A surface made largely of small side chains and exposed backbone gives a binder little to grip. The site considered here, on a DUF4442 domain-containing protein, posed that problem: alanines, glycines and serines lay among larger nonpolar residues and a few charges, so a partner had to cover greasy patches while accommodating the polar groups between them.

Target sequence: MMTPRVKPRRDWSSALLSDDELEQCSNRVSEGKVSAVAATEAMKEMPWIQWLDLDTELSADGSVRATLCRPKAEHVNHNGHVNAPVAYGVAEVAGAGAAVVAAGSAGSGAYTVIKSAAIEYKRPARGGVTAESKVGPDELGEIRSALQAGDGCDIDVDVELTDADNTPTGTCRFVVSFRPSR

Starting minibinder, 74 residues: EEEFAIGPADYTREQKERILKKMKKKAEDLKGTRNEAGYRIAKKIIAVTEKLLAGEDVSPDEALAWFILAQLMQ

This is the structural model for those sequences.
Amino acid sequence: MMTPRVKPRRDWSSALLSDDELEQCSNRVSEGKVSAVAATEAMKEMPWIQWLDLDTELSADGSVRATLCRPKAEHVNHNGHVNAPVAYGVAEVAGAGAAVVAAGSAGSGAYTVIKSAAIEYKRPARGGVTAESKVGPDELGEIRSALQAGDGCDIDVDVELTDADNTPTGTCRFVVSFRPSR
Amino acid sequence: EEEFAIGPADYTREQKERILKKMKKKAEDLKGTRNEAGYRIAKKIIAVTEKLLAGEDVSPDEALAWFILAQLMQ
């Protein structure tokens, strides 16, 4: 993922963005698009994210998207499809991410665990897999209320899986538990 | 949308100090162990949190990303 900038025909020396693109990027730091870039860079410090070579994206609405778009030989089976445990791992990043984002600052006094998971593999994931998740508004209120009161809570988090052609390949439901820490 | 928008300003000073204390202990425990990545991540969160507490200029979106990672890195 190191063809970072835009296309190589750009004429500004080692900078790959036009003046207009730089202006738009600067103006959008607080609007969520640059937040996705910052979240991706921080997540790259995790060995699991490095092993998967995941692109992660956080949207302003709290959606988390994790994409395995460059599957390595160890990520796929003999048919070139993303291994089921690998697809689960990508789903877990998206689901756990969405839960933590939803908890926001209220979660600072708690720790997060995946209590249980149910995954359904409906079709082979060819060329890669994308997982996307967002906590619903009812669950959002429940999380923040409980955590602000110093209580724990469990929430359901749904994840949708698609392949490189944007074909649905599966679904996952996590029970994410927030536990108060002492 | 309005309930979801968060940033470093949504963290109180006490919450930032708690993050800092936790990450300092984690870094101390991980120093010299095989978990070099965990140590490195803890040190970065410490640095960002100390800058915020000192009133230094830190990108709000970057600080938020590191606080999210601190929560995942339980």

Every structure and every effect on binding described here came from computational prediction, and none was measured.

In the starting model, the binder's third helix lay against target residues including Ala39, Met43, Met46, Val100 and Val101. Its second helix met the target's Glu45 and Pro47, while its first helix and the preceding loop reached the target around Ser105 and Ser108. Each round made one or two substitutions in the working design, meaning the best design so far, and was judged against it.

## Round 1: A65F

A65F was predicted to be very harmful. Ala65, on the binder's third helix, had rested against the target's Ala39, and with phenylalanine there the binder could no longer be placed reliably. Facing alanines let two helices approach closely, so a bulky ring probably had too little room.

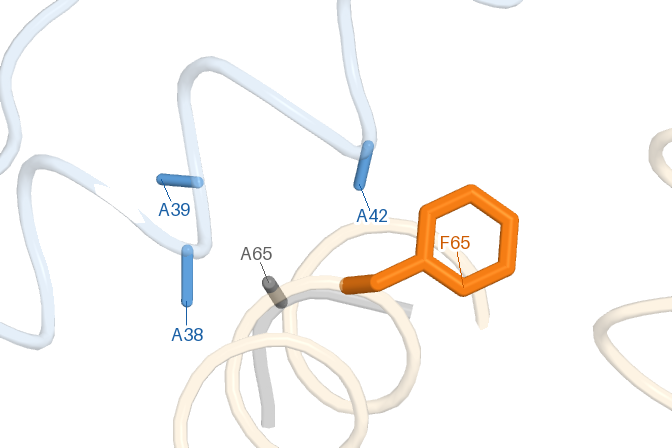
A65F laid onto the earlier pose, with the old side chain in gray, the new one in orange and target Ala38, Ala39 and Ala42 in blue. The close-ups each come from a single predicted structure, whose polar contacts are dashed; only those that persist from model to model count as bonds in the text.

## Round 2: R40F

The prediction for R40F was also strongly harmful. Arg40, on the binder's second helix, had formed a salt bridge with the target's Glu45, whereas the variant yielded no trustworthy complex. Phenylalanine offers a carboxylate neither a positive charge nor a hydrogen-bond donor, which may explain the loss.

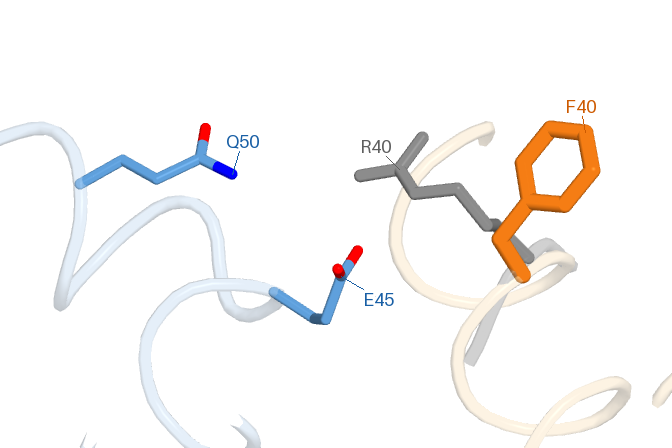
R40F superimposed on the earlier pose, near target Glu45 and Gln50.

## Round 3: D10E

D10E, in the loop before the binder's first helix, was predicted to do serious harm. Asp10 had made a backbone hydrogen bond to the target's Ser105, and the glutamate variant had no well-defined binding mode. Since the charge was preserved, the extra methylene may have disturbed the loop's shape, though the contact alone did not show how.

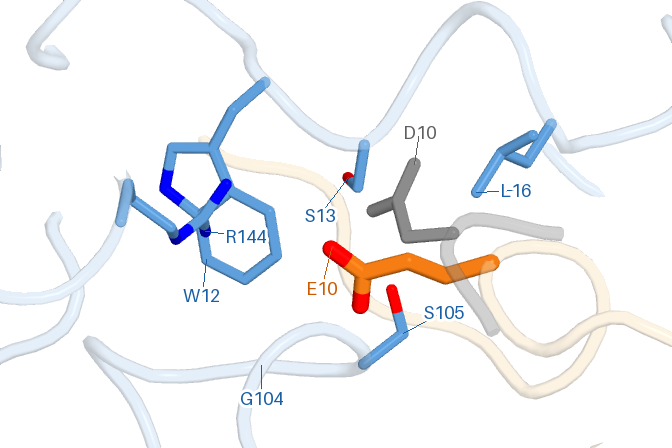
D10E with nearby target residues, including Gly104, Ser105 and Arg144.

## Round 4: K16Y and Q71M

Together, K16Y and Q71M were predicted to be highly harmful. Lys16, on the binder's first helix, had no persistent partner. Gln71, on the third, had touched the target's Val100 and hydrogen-bonded to its Thr112 and the backbone of its Gly107 and Ala110. The variant's placement was uncertain. Methionine lacks the amide needed for those bonds, but the damage could not be assigned to either substitution alone.

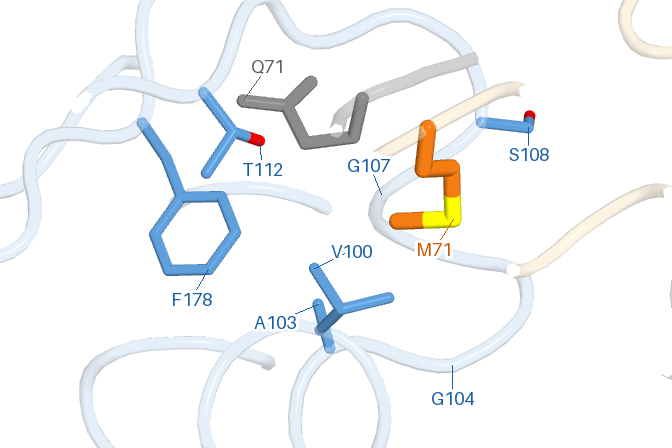
Q71M among target residues including Val100, Gly107 and Thr112.

## Round 5: Q71S

On its own, Q71S was computed to be severely harmful. No dependable complex emerged once the binder lost the glutamine that had linked it to the target's Gly107, Ala110 and Thr112. Serine can form hydrogen bonds too, but it was probably too short to reach those partners or to cover the target's Val100.

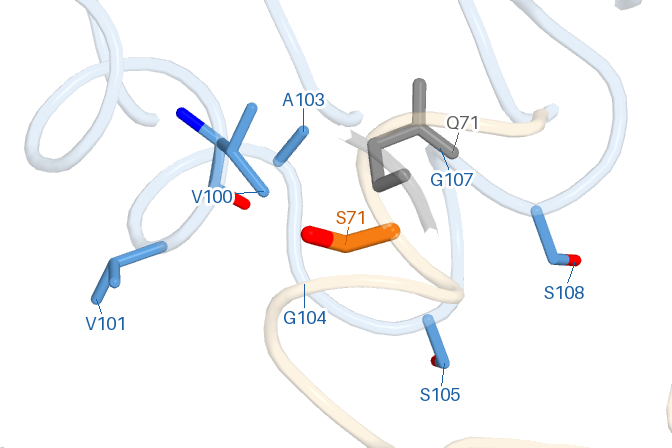
Q71S laid onto the earlier pose, beside target Val100, Gly104 and Gly107.

## Round 6: D10L and A37L

Considerable harm was predicted for D10L combined with A37L. The binder's Asp10 had bonded to the target's Ser105, and its second-helix Ala37 had sat against the target's Pro47. With leucines at both positions, the model settled on no clear arrangement. Lost polarity in the loop or crowding at the proline could each have been responsible.

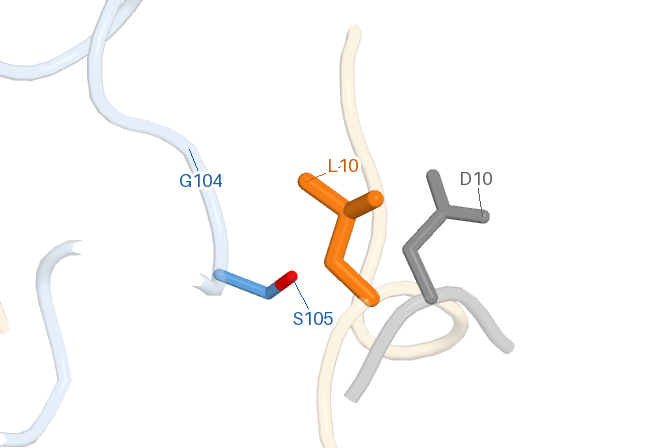
D10L overlaid on the earlier pose, next to target Gly104 and Ser105.

## Round 7: K44M

K44M was predicted to be very harmful. Lys44, on the binder's second helix, had made no consistent contact with the target, yet the methionine variant could not be positioned with confidence. The contacts did not explain this, although removing a positive charge near the target's Glu45 may have mattered. The starting sequence remained the working design.

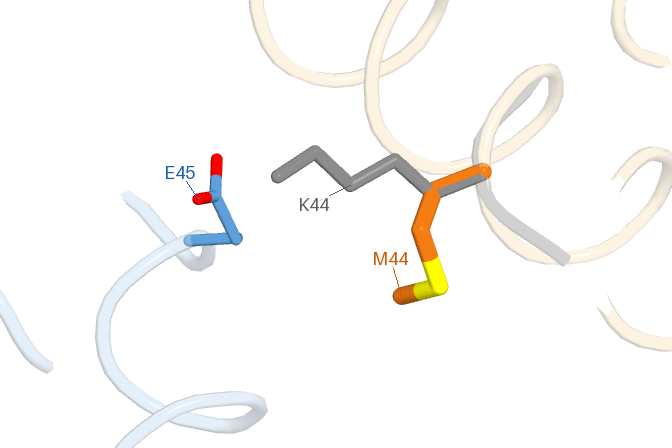
K44M placed on the earlier pose, with target Glu45.

## Round 8: F4L

F4L was predicted to be very helpful and entered the working design. In the binder's N-terminal loop, Phe4 had lain against the target's Ala60, Asp61, Gly62, Val101 and Ala102. Leu4 kept the contacts with Asp61, Gly62 and Val101, reached the target's Leu140 and formed a main-chain hydrogen bond with Ala60.

The binder also shifted. Its Glu3 met the target's Ala60 and its Leu64 met Ala38 and Ala39, while its Arg18 lost a hydrogen bond to the target's Ser108 and its Gln15 and Ile41 gave up some packing. Leucine preserved nonpolar character in a different shape, which may have let both loop and helix seat better.

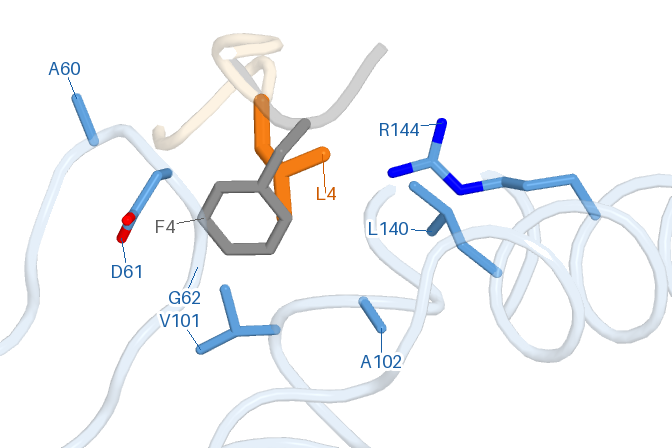
F4L among target residues including Ala60, Asp61, Gly62, Val101 and Leu140.

## Round 9: A65R

The model rated A65R as strongly harmful. The binder's Ala65 now only grazed the target's Ala42, but arginine left the complex without a reliable structure. An aromatic side chain and a charged one had both fared badly here, suggesting that size was the shared difficulty.

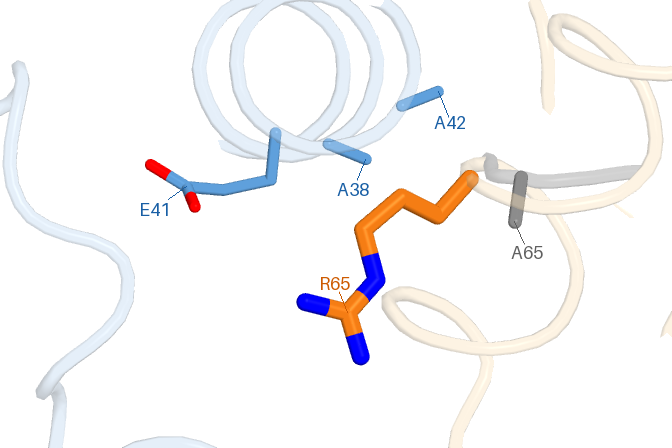
A65R beside target Ala38, Glu41 and Ala42.

## Round 10: Q71R

Q71R was predicted to be highly harmful. In the working design, the binder's Gln71 leaned on the target's Val100 and Gly107 without its earlier hydrogen bonds, and the arginine variant found no convincing fit. Alongside the serine result, this suggested a space suited to a neutral side chain of glutamine's length.

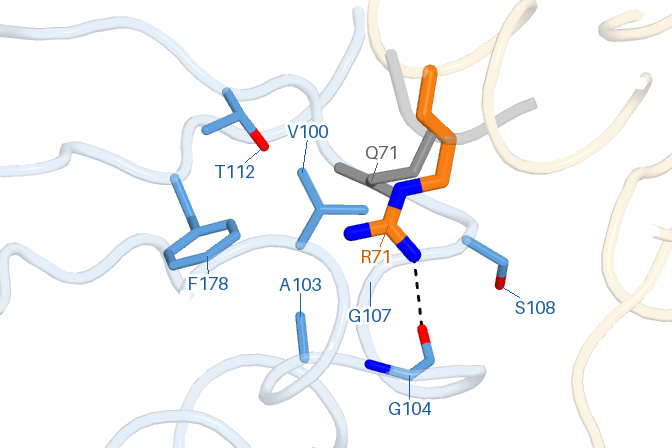
Q71R with target residues including Val100, Gly107, Thr112 and Phe178.

## Round 11: A5G

A5G was predicted to be helpful and was carried forward. Ala5, in the binder's N-terminal loop, had lacked a steady partner, whereas Gly5 made a backbone-to-backbone hydrogen bond with the target's Ser105. As the pose adjusted, the binder's Leu4 traded the target's Ala60 and Gly62 for packing against Leu58 and a backbone hydrogen bond to Arg144. The binder's Glu3 also left Ala60, and its Leu64 reached the target's Ser35. Glycine permits backbone angles that other residues disfavor, which plausibly allowed the loop to rearrange.

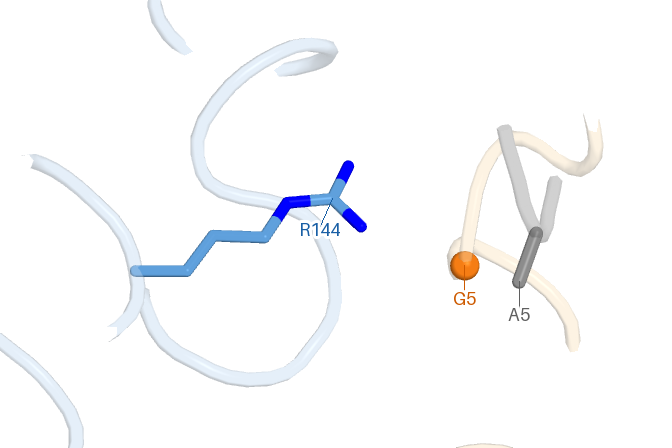
A5G shown with target Arg144.

## Round 12: P60E

For P60E, the predicted effect was very harmful. Neither proline nor glutamate held a contact from this position at the start of the binder's third helix, but the binder moved. It gained packing through Arg18, Ile41 and its own Asp61, while its Leu4 left the target's Leu58 and its Gly5 and Lys22 lost hydrogen bonds to the target's Ser105 and Ser181, respectively. Proline's rigidity may have helped to set the helix in place.

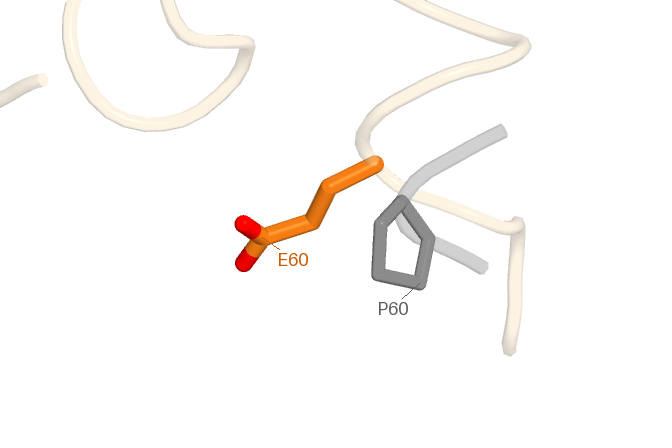
P60E, with no target residue close enough to be drawn.

## Round 13: I19L and R40V

The pairing of I19L with R40V was computed to be severely harmful. Ile19, on the binder's first helix, had only brushed the target's Ser108, while Arg40 had engaged the target's Glu45 through both its charge and its backbone. No credible pose remained. Losing the salt bridge would fit the R40F result, but a contribution from I19L could not be excluded.

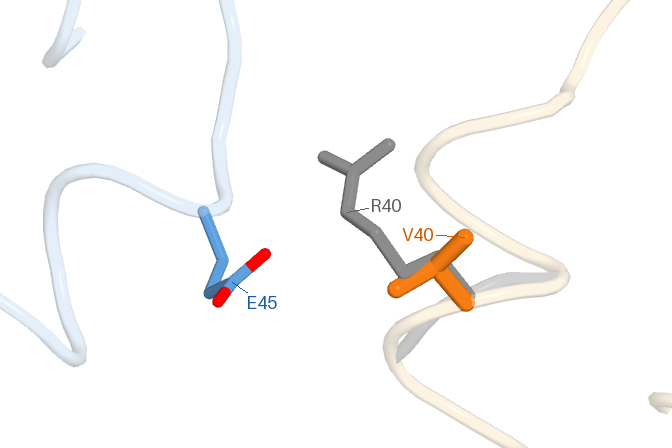
R40V laid onto the earlier pose, near target Glu45.

## Round 14: L4Y and L72H

L4Y and L72H were jointly predicted to be helpful, and both joined the working design. The binder's Leu4 had contacted the target's Leu58 and Arg144. Tyr4 instead spread across the target's Asp61, Gly62, Val101, Pro137 and Leu140 and hydrogen-bonded to the backbone of Val135. On the binder's third helix, His72 lay against the target's Met46, as Leu72 had.

The pose shifted, bringing the binder's Ile6 onto the target's Leu58 and Val101, while the losses included the hydrogen bond from its Gly5 to the target's Ser105. Tyrosine combines a broad packing surface with a hydroxyl able to bond to exposed backbone. That was a plausible source of the gain, but neither substitution was tested alone.

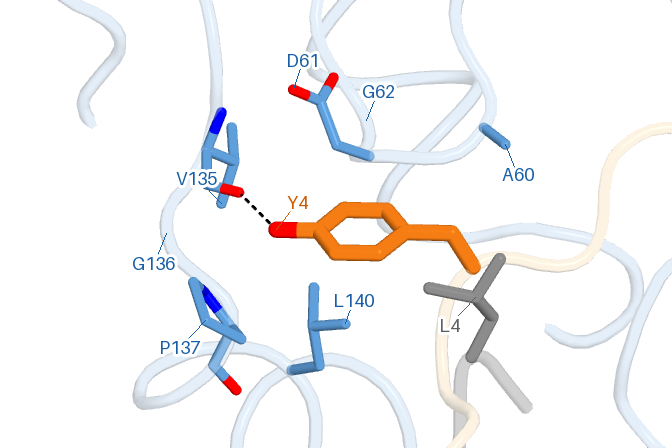
L4Y among target residues including Asp61, Gly62, Val135, Pro137 and Leu140.

## Round 15: D10Q

D10Q was predicted to do great harm. The binder's Asp10 had still held its backbone hydrogen bond to the target's Ser105, and glutamine left the binding mode unresolved. Both glutamate and glutamine are longer than aspartate, so the loop may have depended on a short polar side chain.

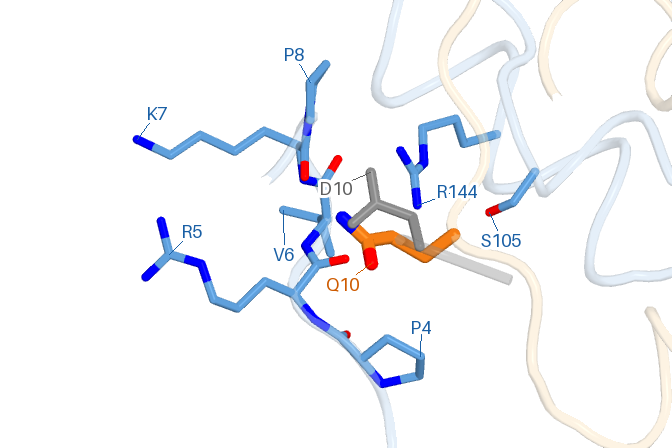
D10Q with target residues including Lys7, Pro8, Ser105 and Arg144.

## Round 16: F67L

A strongly harmful effect was predicted for F67L. Phe67, on the binder's third helix, had covered the target's Val100, Val101 and Gly104, and the leucine variant could not be placed securely. Glycine leaves an open patch on a helix where a flat ring can lie, and leucine probably filled it less well.

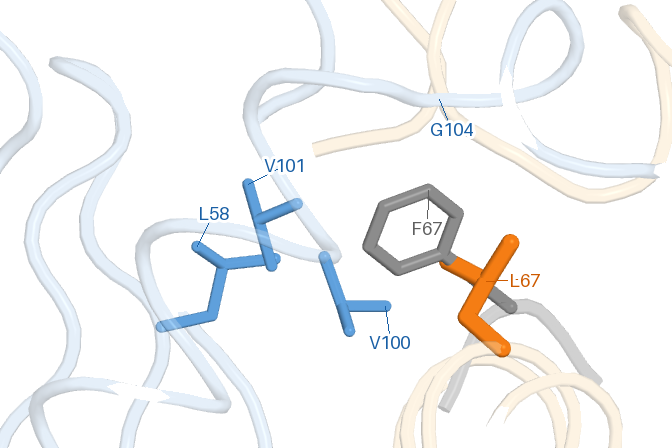
F67L facing target Leu58, Val100, Val101 and Gly104.

## Round 17: Y11F

Y11F was predicted to be harmful, though less severely. In the binder's loop, Phe11 touched the target's Ser105 and Ser108 just as Tyr11 had. The pose changed, however: the binder's Gln71 lost its hydrogen bond to the backbone of the target's Ala110, and its Gln74 left the target's Tyr111. The hydroxyl may therefore have supported the interface indirectly.

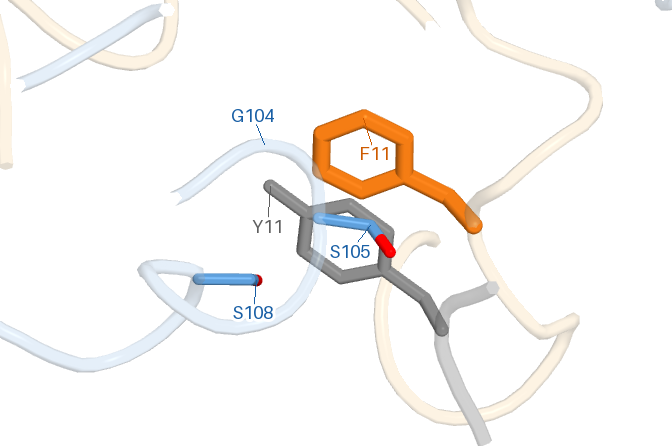
Y11F beside target Gly104, Ser105 and Ser108.

## Round 18: S59N

In the prediction, S59N was very harmful. Ser59, just before the binder's third helix, had no lasting contact with the target, and the variant gave no reliable complex, so the contacts offered no explanation. Serine often caps the start of a helix, and asparagine may have suited this particular geometry less well.

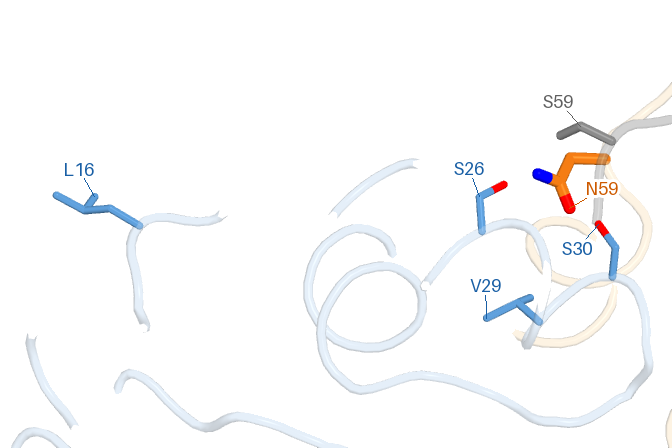
S59N with target Leu16, Ser26, Val29 and Ser30.

## The resulting design

The best design overall came from round 14 and was predicted to bind far better than the start. It carried F4Y, reached by way of leucine, together with A5G and L72H.

Final sequence: EEEYGIGPADYTREQKERILKKMKKKAEDLKGTRNEAGYRIAKKIIAVTEKLLAGEDVSPDEALAWFILAQHMQ

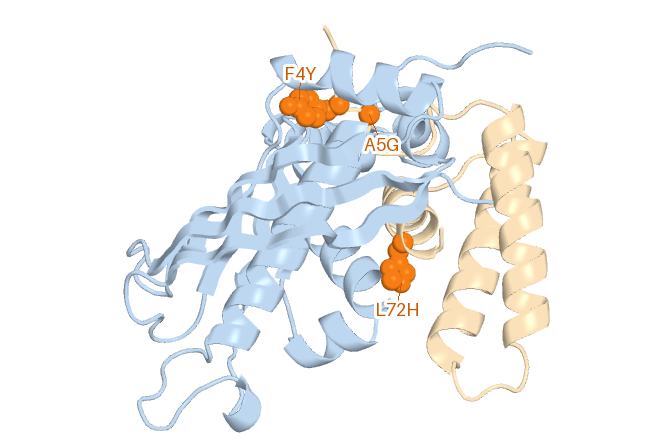
The whole final complex, with the target in pale blue, the binder in pale orange and the changes F4Y, A5G and L72H as orange spheres.

## What this target wanted from a binder

The predictions favored a largely nonpolar face on the binder's third helix: Leu64 against the target's Ala38 and Ala39, aromatic Phe67 over its Val100, Val101 and Gly104, and Ile68 against its Ala39, Met43 and Leu58. On the same helix, they preferred a small alanine at 65 and glutamine at 71, where an amide could reach the target's backbone. Both leucine and histidine were accommodated at 72.

Around this core, they favored positive charge opposite the target's Glu45, which formed salt bridges with the binder's Arg40 and Lys44 in the final model. Near the target's Ser105, they preferred the binder's short Asp10 and hydroxyl-bearing Tyr11.

Every predicted gain involved the binder's N-terminal loop. The favored version had a flexible glycine at 5 and, at 4, a side chain able to pack against the target's Val101 and Leu140, with tyrosine doing best in the company of His72. The predictions argued against adding bulk at 65, removing the ring at 67, resizing 10 or 71, or neutralizing 40 or 44. They also favored keeping the binder's Ser59 and Pro60, a reminder that a residue without target contacts is not necessarily free to change.